Student: How can a binder cover a site that mixes exposed aromatic rings with acidic side chains and polar loops?

Tutor: It must bury greasy surface without stranding polar groups. Our target is a putative DNA gyrase inhibitory protein from Bacillota. Every structure and binding verdict here is computed, not measured.

Student: The target is MELQFELLADQQLAYMRRIGAYGEENYELMDKFKNWAGKNQLLNEDAIIYGIARDNPQITAPENCRYDVGIVVGADFKVNELEIERIEGGRYLIFKIEHTAAAVQEFWNGVFRILQEKNQIFDENRLILERYAVKLVEKGYCEFCVPIK

The starting binder, a minibinder, is MKEKTAEEAIEEVDKKIDEMKEEVLKELKKLKKEGKLSKEKFKKIARKYAKKYAKIYSDLGKKKVEFSTIQKYILWYKIVGSSYIVLDLLEKL

Co-folded model of the target and the binder:
């Protein structure tokens, strides 16, 4: 696990949404999205895909929880199949990890302890982002972007 | 008498979840060794465990125990992490 501080600019995300209990079906959406993006020639070497769990399942009923998978696009991007939303920029602590289920679970289990050890404060007004840069995924890595104050 | 702290409640649930995972893995490995583990049967068993995992942490967060701000986010994101349980079990087979 490698940590980096990053100041992200606001980004435009063109995405697909699943509504339902968080589970394996979130990965099915990720696969569907990647296949769609590949067929539409959007997966160049600089492409960045995000996965975003939008809702806290302790507040939002599981069947209403939103999971988004999208690709970073330019301001003039338009495609009928996708919705567009802004990812809020700002300060993030970036966790680069192996792209395995075990590493991802270890990230979720330890992330807030690591923030405390690094004297960082979680920014509860923004979401933790799953970031899949094509260059890193090809090398077996993915990233989690944790918003900090 | 003294009630459980938030940290003790989380630890107790974490221990129960670890025990459940060990039992599920033992069941899955036995079925695989016996040649009785189809793709569909694996998914059914693994998804059942994943749903129990998520429900147990959801129920924990609803208890009248004083959780710190950080503990509330830990519970939220443990439920998000349940999305990876089926893949984690597959990787361990």
């Amino acid at each position: 696990m490698e940590l980096q501080f990053e100041l992200l600019a606001d980004q435009q995300l063109a995405y697909m949404r699943r509504i339902g209990a968080y589970g394996e079906e979130n990965y099915e959406l990720m696969d569907k999205f990647k296949n769609w993006a590949g067929k539409n020639q959007l997966l160049n070497e600089d492409a960045i895909i995000y996965g975003i769990a939008r809702d806290n399942p302790q507040i939002t009923a599981p069947e209403n929880c939103r999971y988004d998978v999208g690709i970073v696009v330019g301001a003039d991007f338009k495609v009928n199949e996708l919705e567009i939303e802004r990812i809020e920029g700002g300060r993030y602590l970036i966790f680069k990890i192996e792209h395995t289920a075990a590493a991802v679970q270890e990230f979720w289990n330890g992330v807030f302890r690591i923030l405390q050890e690094k004297n960082q404060i979680f920014d509860e007004n923004r979401l933790i982002l799953e970031r899949y840069a094509v260059k890193l995924v090809e090398k077996g890595y993915c990233e989690f972007c944790v918003p900090i104050k | 008498m003294k009630e459980k702290t938030a940290e003790e409640a989380i630890e107790e649930v974490d221990k129960k979840i670890d025990e459940m995972k060990e039992e599920v893995l033992k069941e899955l490995k036995k079925l695989k060794k016996e040649g009785k583990l189809s793709k569909e049967k694996f998914k059914k068993i693994a998804r059942k465990y994943a749903k129990k995992y998520a429900k147990i942490y959801s129920d924990l967060g609803k208890k009248k125990v004083e959780f710190s701000t950080i503990q509330k986010y830990i519970l939220w994101y443990k439920i998000v992490g349940s999305s990876y349980i089926v893949l984690d079990l597959l990787e361990k087979l």

Its third helix supplies most contacts. There, Tyr73 meets the target's Phe112, Phe122 and Glu124, Lys78 hydrogen-bonds to Asn109, and Ser82 grazes Tyr22. Would you expect Tyr73→Glu + Lys78→Met + Ser82→Val to loosen its hold?

Tutor: Yes, the predicted hold loosens, and no reliable pose emerges. Glu73 may repel the target's Glu124, and methionine cannot make lysine's hydrogen bond.

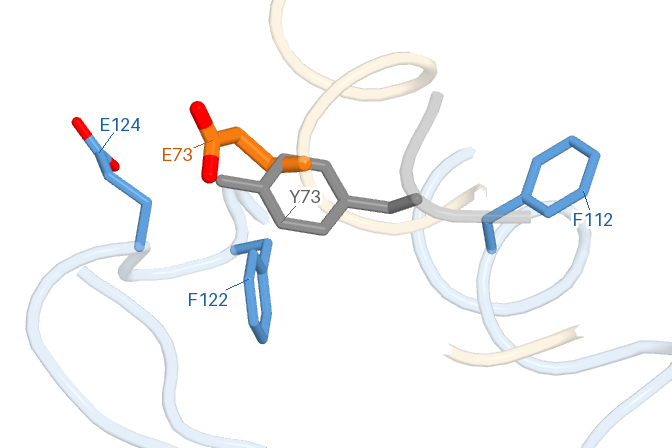
Tyr73→Glu, old side chain gray and new orange, beside the target's Phe112, Phe122 and Glu124 in blue. These views use one predicted model apiece and draw its polar contacts as dashes; the discussion ignores those that don't recur across predictions.

Student: Binder Ile70 touches the target's Phe112, Ile85 brushes Gln105, and Trp76 covers the Asp55–Pro57 loop and Leu127, hydrogen-bonding to Asp55's backbone. Should Ile70→Arg + Trp76→Ser + Ile85→Ser be avoided?

Tutor: Yes, predicted binding drops sharply, with no trustworthy pose. Stripping three hydrophobic side chains probably sacrifices too much packing.

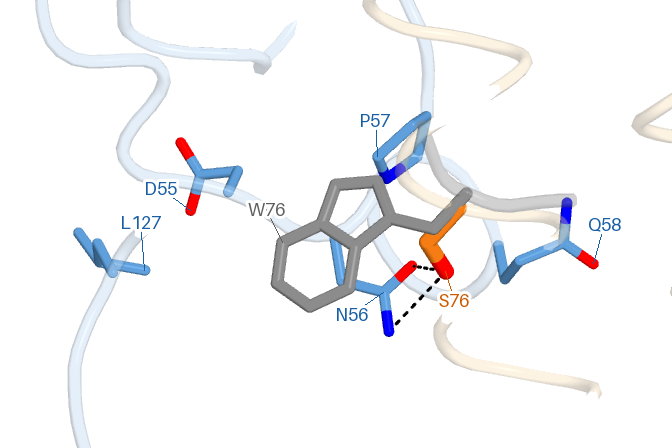
Trp76→Ser beside the target's Asp55, Asn56, Pro57 and Leu127.

Student: Lys21, in the first helix, grazes the target's Gln105; Arg47, in the second, forms salt bridges with Glu24 and Glu28; Ile79 contacts Pro57 and Gln58. Does Lys21→Pro + Arg47→His + Ile79→Val improve recognition?

Tutor: No, predicted recognition worsens. His47 hydrogen-bonds to the target's Glu25 instead, and Val79 reaches only Pro57. The lost salt bridges may matter, as may proline straining the first helix.

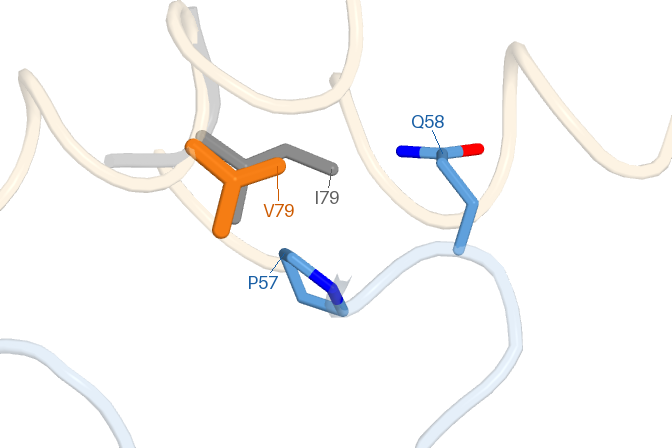
Ile79→Val beside the target's Pro57 and Gln58.

Student: Trp76 covers that loop, Lys78 bonds to the target's Asn109, and Tyr84 touches Val104 and hydrogen-bonds to Glu130. What does Trp76→Phe + Lys78→Arg + Tyr84→Phe do to predicted binding?

Tutor: Improvement. This becomes the best design so far. Both phenylalanines give up hydrogen bonds but still pack. Arg78 bonds to the target's backbone at Trp108 and Asn109, and binder Tyr77 to that of Ile128. These new bonds may help, though no mutation is isolated.

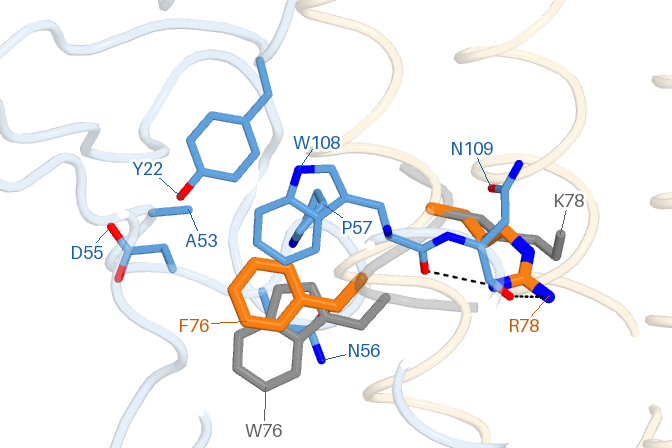
Trp76→Phe and Lys78→Arg with the target's Asp55, Pro57, Trp108 and Asn109.

Student: Besides making that bond, Tyr77 rests against the target's Trp108, Phe112 and Ile128, while Ile70 touches Phe112. How does Ile70→Phe + Tyr77→Ile compare with the best design so far?

Tutor: Its predicted affinity falls far short. Phe70 adds the target's Phe122, and Ile77 keeps the same neighbors but loses the backbone bond. The missing ring and hydroxyl may both count.

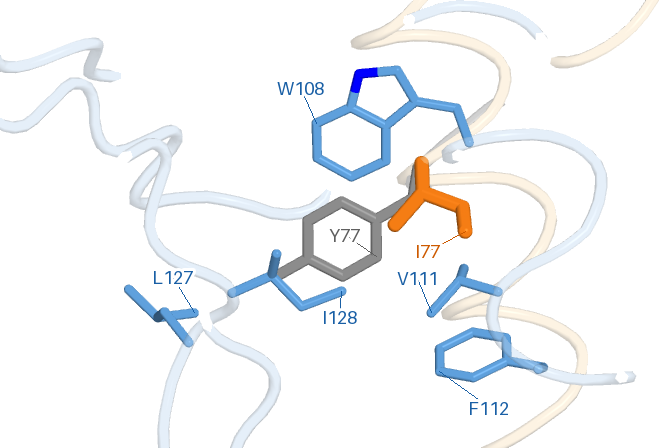
Tyr77→Ile among the target's Trp108, Phe112 and Ile128.

Student: Leu75 lies against the target's Gln58, Phe76 against the loop, and Tyr77 against Trp108, Phe112 and Ile128. Would Leu75→Tyr + Phe76→Leu + Tyr77→His bind better or worse?

Tutor: Much worse, by prediction, and its placement is uncertain. Leucine lacks a flat face, and histidine is shorter and more polar than tyrosine, so two neighboring anchors may weaken together.

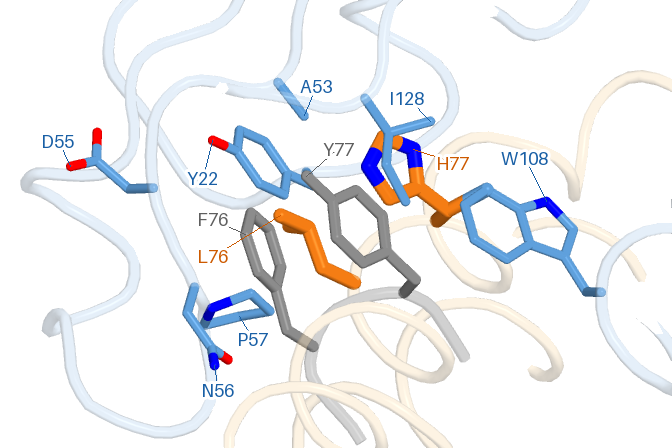
Phe76→Leu and Tyr77→His with the target's Asp55, Pro57, Trp108 and Ile128.

Student: Phe76 covers the loop, while Ser82 only skims the target's Tyr22 and Gly23. Would Phe76→Ile + Ser82→Leu loosen the hold?

Tutor: Yes, greatly in the prediction, leaving no dependable pose. Branched isoleucine may fit the loop less well than a ring, or Leu82 may crowd the interface.

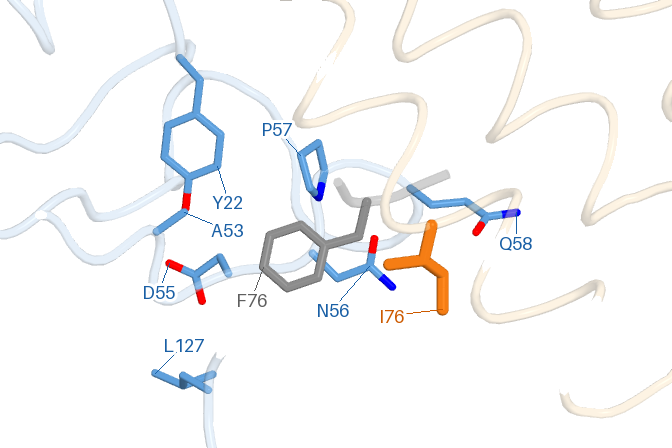
Phe76→Ile beside the target's Asp55, Asn56 and Pro57.

Student: Lys72 grazes the target's Asn56 and Gln58, Ser82 skims Tyr22 and Gly23, and Glu91 touches Thr100 and hydrogen-bonds to the backbone of Ala101 and Ala102. Should Lys72→Pro + Ser82→Gln + Glu91→Leu be avoided?

Tutor: Yes, modelled binding drops. Pro72 and Gln82 remain marginal, and Leu91 finds no lasting contact. Glutamate probably suits the exposed backbone at that target helix's start, which leucine cannot hydrogen-bond to.

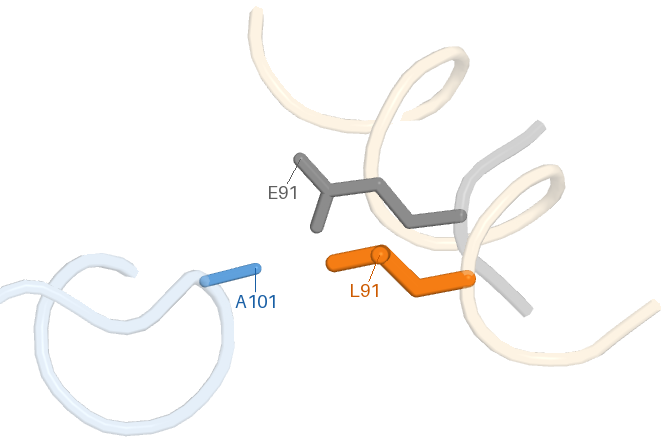
Glu91→Leu near the target's Ala101, with the old binder laid onto the new pose.

Student: Tyr57, in the second helix, brushes the target's Gln58, Ile85 brushes Gln105, and Tyr77 sits among Trp108, Phe112 and Ile128. Does Tyr57→Trp + Tyr77→Met + Ile85→Val improve recognition?

Tutor: No, computed recognition worsens. Trp57 and Val85 stay peripheral, while Met77 loses the target's Phe112 and the bond to Ile128, making it the likeliest cause.

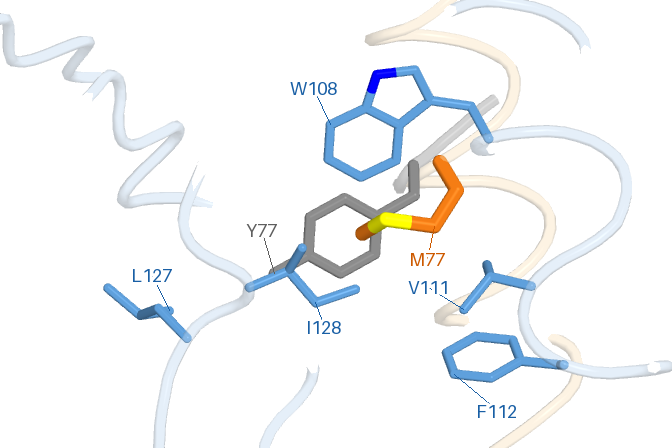
Tyr77→Met among the target's Trp108, Phe112 and Ile128.

Student: Ile74 touches the target's Phe112, Asp88 touches Ala101, and Tyr77 bonds to Ile128. A verdict on the predicted effect of Ile74→Leu + Tyr77→Phe + Asp88→Glu?

Tutor: Decline. Leu74 keeps the target's Phe112, and Glu88 shifts to Ala102. Phe77 even adds Val111 and Phe122, but cannot bond to Ile128, suggesting that extra packing does not replace the hydroxyl.

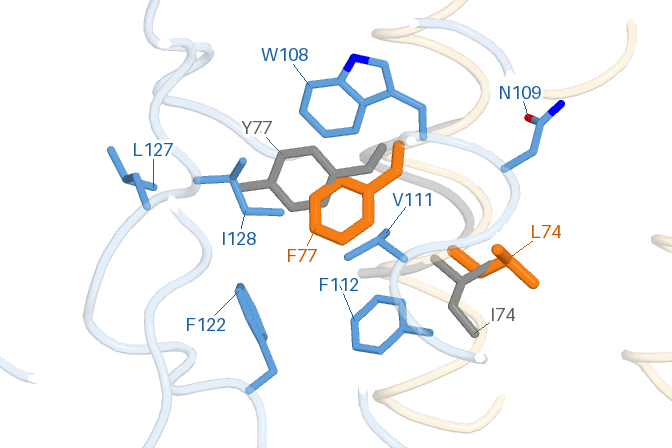
Tyr77→Phe and Ile74→Leu with the target's Trp108, Val111, Phe112, Phe122 and Ile128.

Student: Lys72 grazes the target's Asn56 and Gln58, and Leu87, late in the third helix, contacts Tyr27. How does Lys72→Arg + Leu87→Pro compare?

Tutor: It outperforms the best design so far in predicted affinity and replaces it. Arg72 stays marginal, but Pro87 and binder Phe84 now both touch the target's Tyr27 and Ala101. Proline often disrupts helices, yet here it may let the end settle closer.

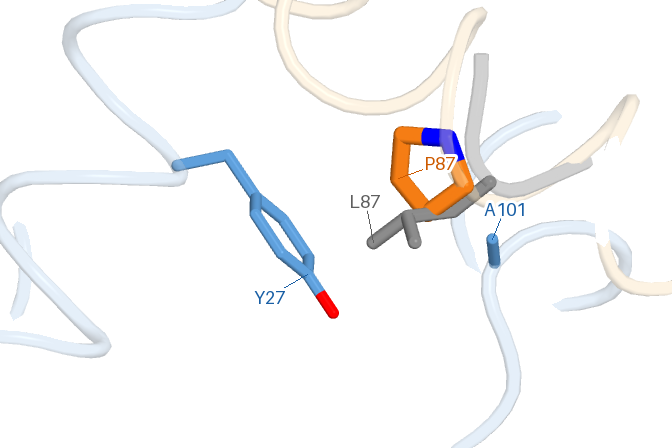
Leu87→Pro beside the target's Tyr27 and Ala101.

Student: Leu75 meets the target's Gln58, Phe76 covers Ala53 and the loop, and Gly81's backbone hydrogen-bonds to Gln105. Would Leu75→Tyr + Phe76→Asn + Gly81→Gln bind better or worse?

Tutor: Far worse in the model, with no credible pose. Position 76 loses its ring, and a side chain at 81 may obstruct the close approach glycine allows.

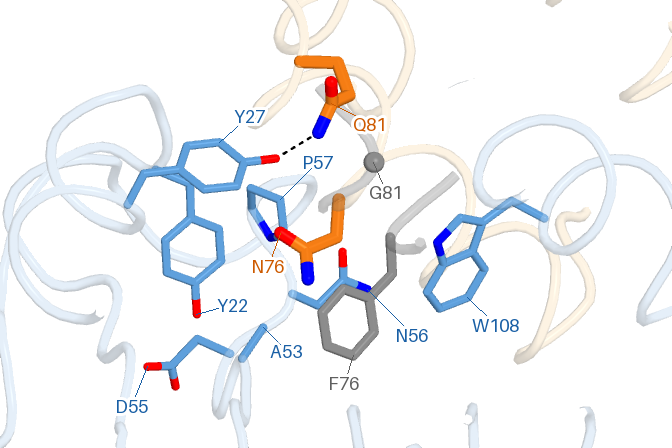
Phe76→Asn and Gly81→Gln with the target's Ala53, Asp55, Pro57 and Trp108.

Student: Tyr77 bonds to the target's Ile128, Val80 nestles against Tyr22, Ala53 and Trp108, and Asp88 touches Ala101 and Ala102. Would Tyr77→Phe + Val80→Ala + Asp88→Gln loosen the hold?

Tutor: Yes, the predicted hold loosens greatly, and the pose becomes unreliable. Phe77 allowed a pose earlier, so I suspect a cavity left by Ala80, though Gln88 could contribute.

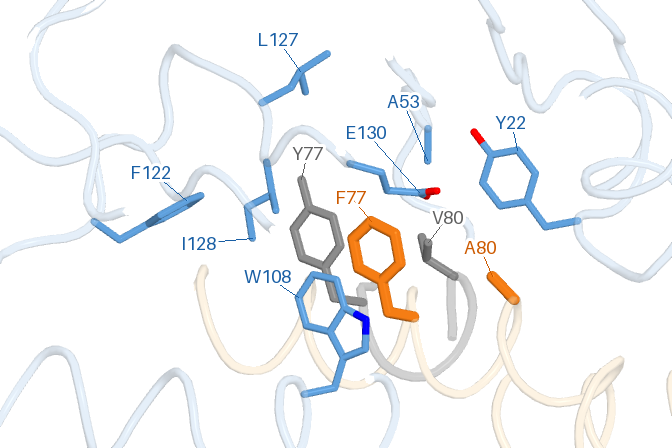
Tyr77→Phe and Val80→Ala with the target's Tyr22, Ala53, Trp108 and Ile128.

Student: Tyr73 meets the target's Phe112, Phe122 and Glu124, Ser83 touches Gly23, and Asp88 touches Ala101 and Ala102. Should Tyr73→Asn + Ser83→Asn + Asp88→Tyr be avoided?

Tutor: No, it boosts predicted binding and becomes the best design so far. Asn83 hydrogen-bonds to the target's Asn26 and Gly23's backbone, Tyr88 adds Gln105, and binder Arg72 now bonds to Gln58. These gains plausibly outweigh losing Glu124 at position 73, where asparagine still touches both phenylalanines.

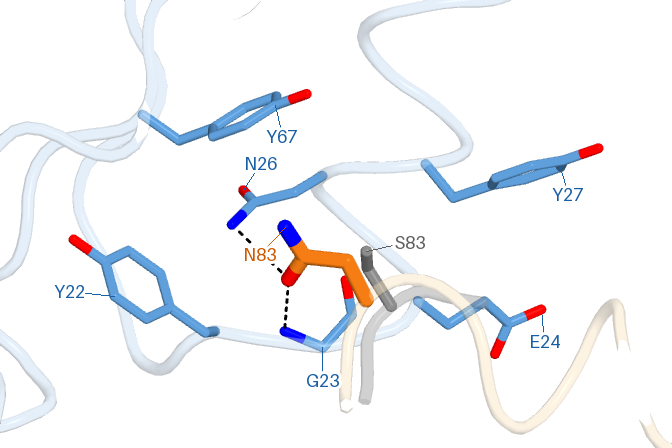
Ser83→Asn beside the target's Gly23 and Asn26.

Student: Ala50 and Lys51, in the second helix, make no consistent target contact. Does Ala50→Ser + Lys51→Arg improve recognition?

Tutor: No, predicted recognition is essentially unaffected, so neither is kept. Ser50 stays clear, and Arg51 only brushes the target's Glu25, probably too lightly to matter.

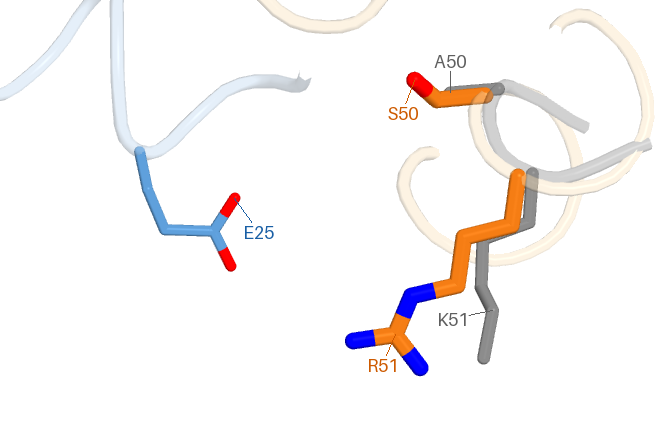
Lys51→Arg and Ala50→Ser near the target's Glu25.

Student: Which design is best overall?

Tutor: The one carrying Lys72→Arg + Tyr73→Asn + Trp76→Phe + Lys78→Arg + Ser83→Asn + Tyr84→Phe + Leu87→Pro + Asp88→Tyr. It has a confidently modelled interface and is predicted to bind far better than the start.

Its sequence is MKEKTAEEAIEEVDKKIDEMKEEVLKELKKLKKEGKLSKEKFKKIARKYAKKYAKIYSDLGKKKVEFSTIQRNILFYRIVGSNFIVPYLLEKL

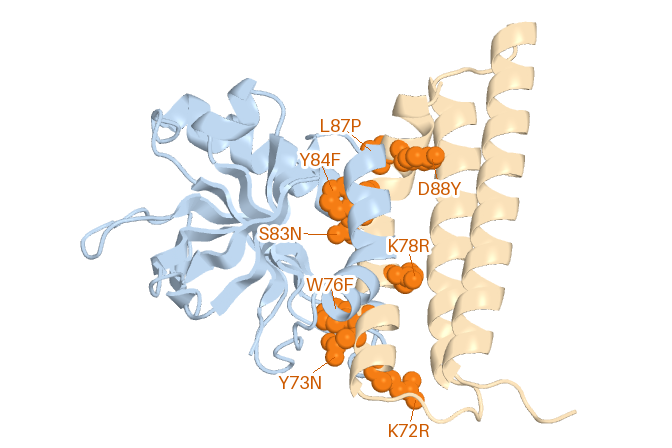
The final complex, target pale blue and binder pale orange, with changed side chains as orange spheres.

Student: What does this target want from a binder?

Tutor: The predictions favor one helix with a hydrophobic core: an aromatic ring at 76 on the target's Asp55–Pro57 loop, Tyr77 against Trp108 and Phe112 with its hydroxyl reaching Ile128's backbone, Val80 against Tyr22 and Trp108, and Phe84 by Tyr27 and Val104.

Around that core, they favor binder side chains that hydrogen-bond to the target's backbone, namely Arg78, Asn83 and Glu91, plus Arg47 pairing with the target's Glu24. Compact Pro87 and broad Tyr88 suit the helix end.

They disfavor losing the ring at 76, replacing Tyr77, shrinking Val80, enlarging Gly81 or putting an acid at 73. Since mutations came in groups, each single-position preference remains an inference.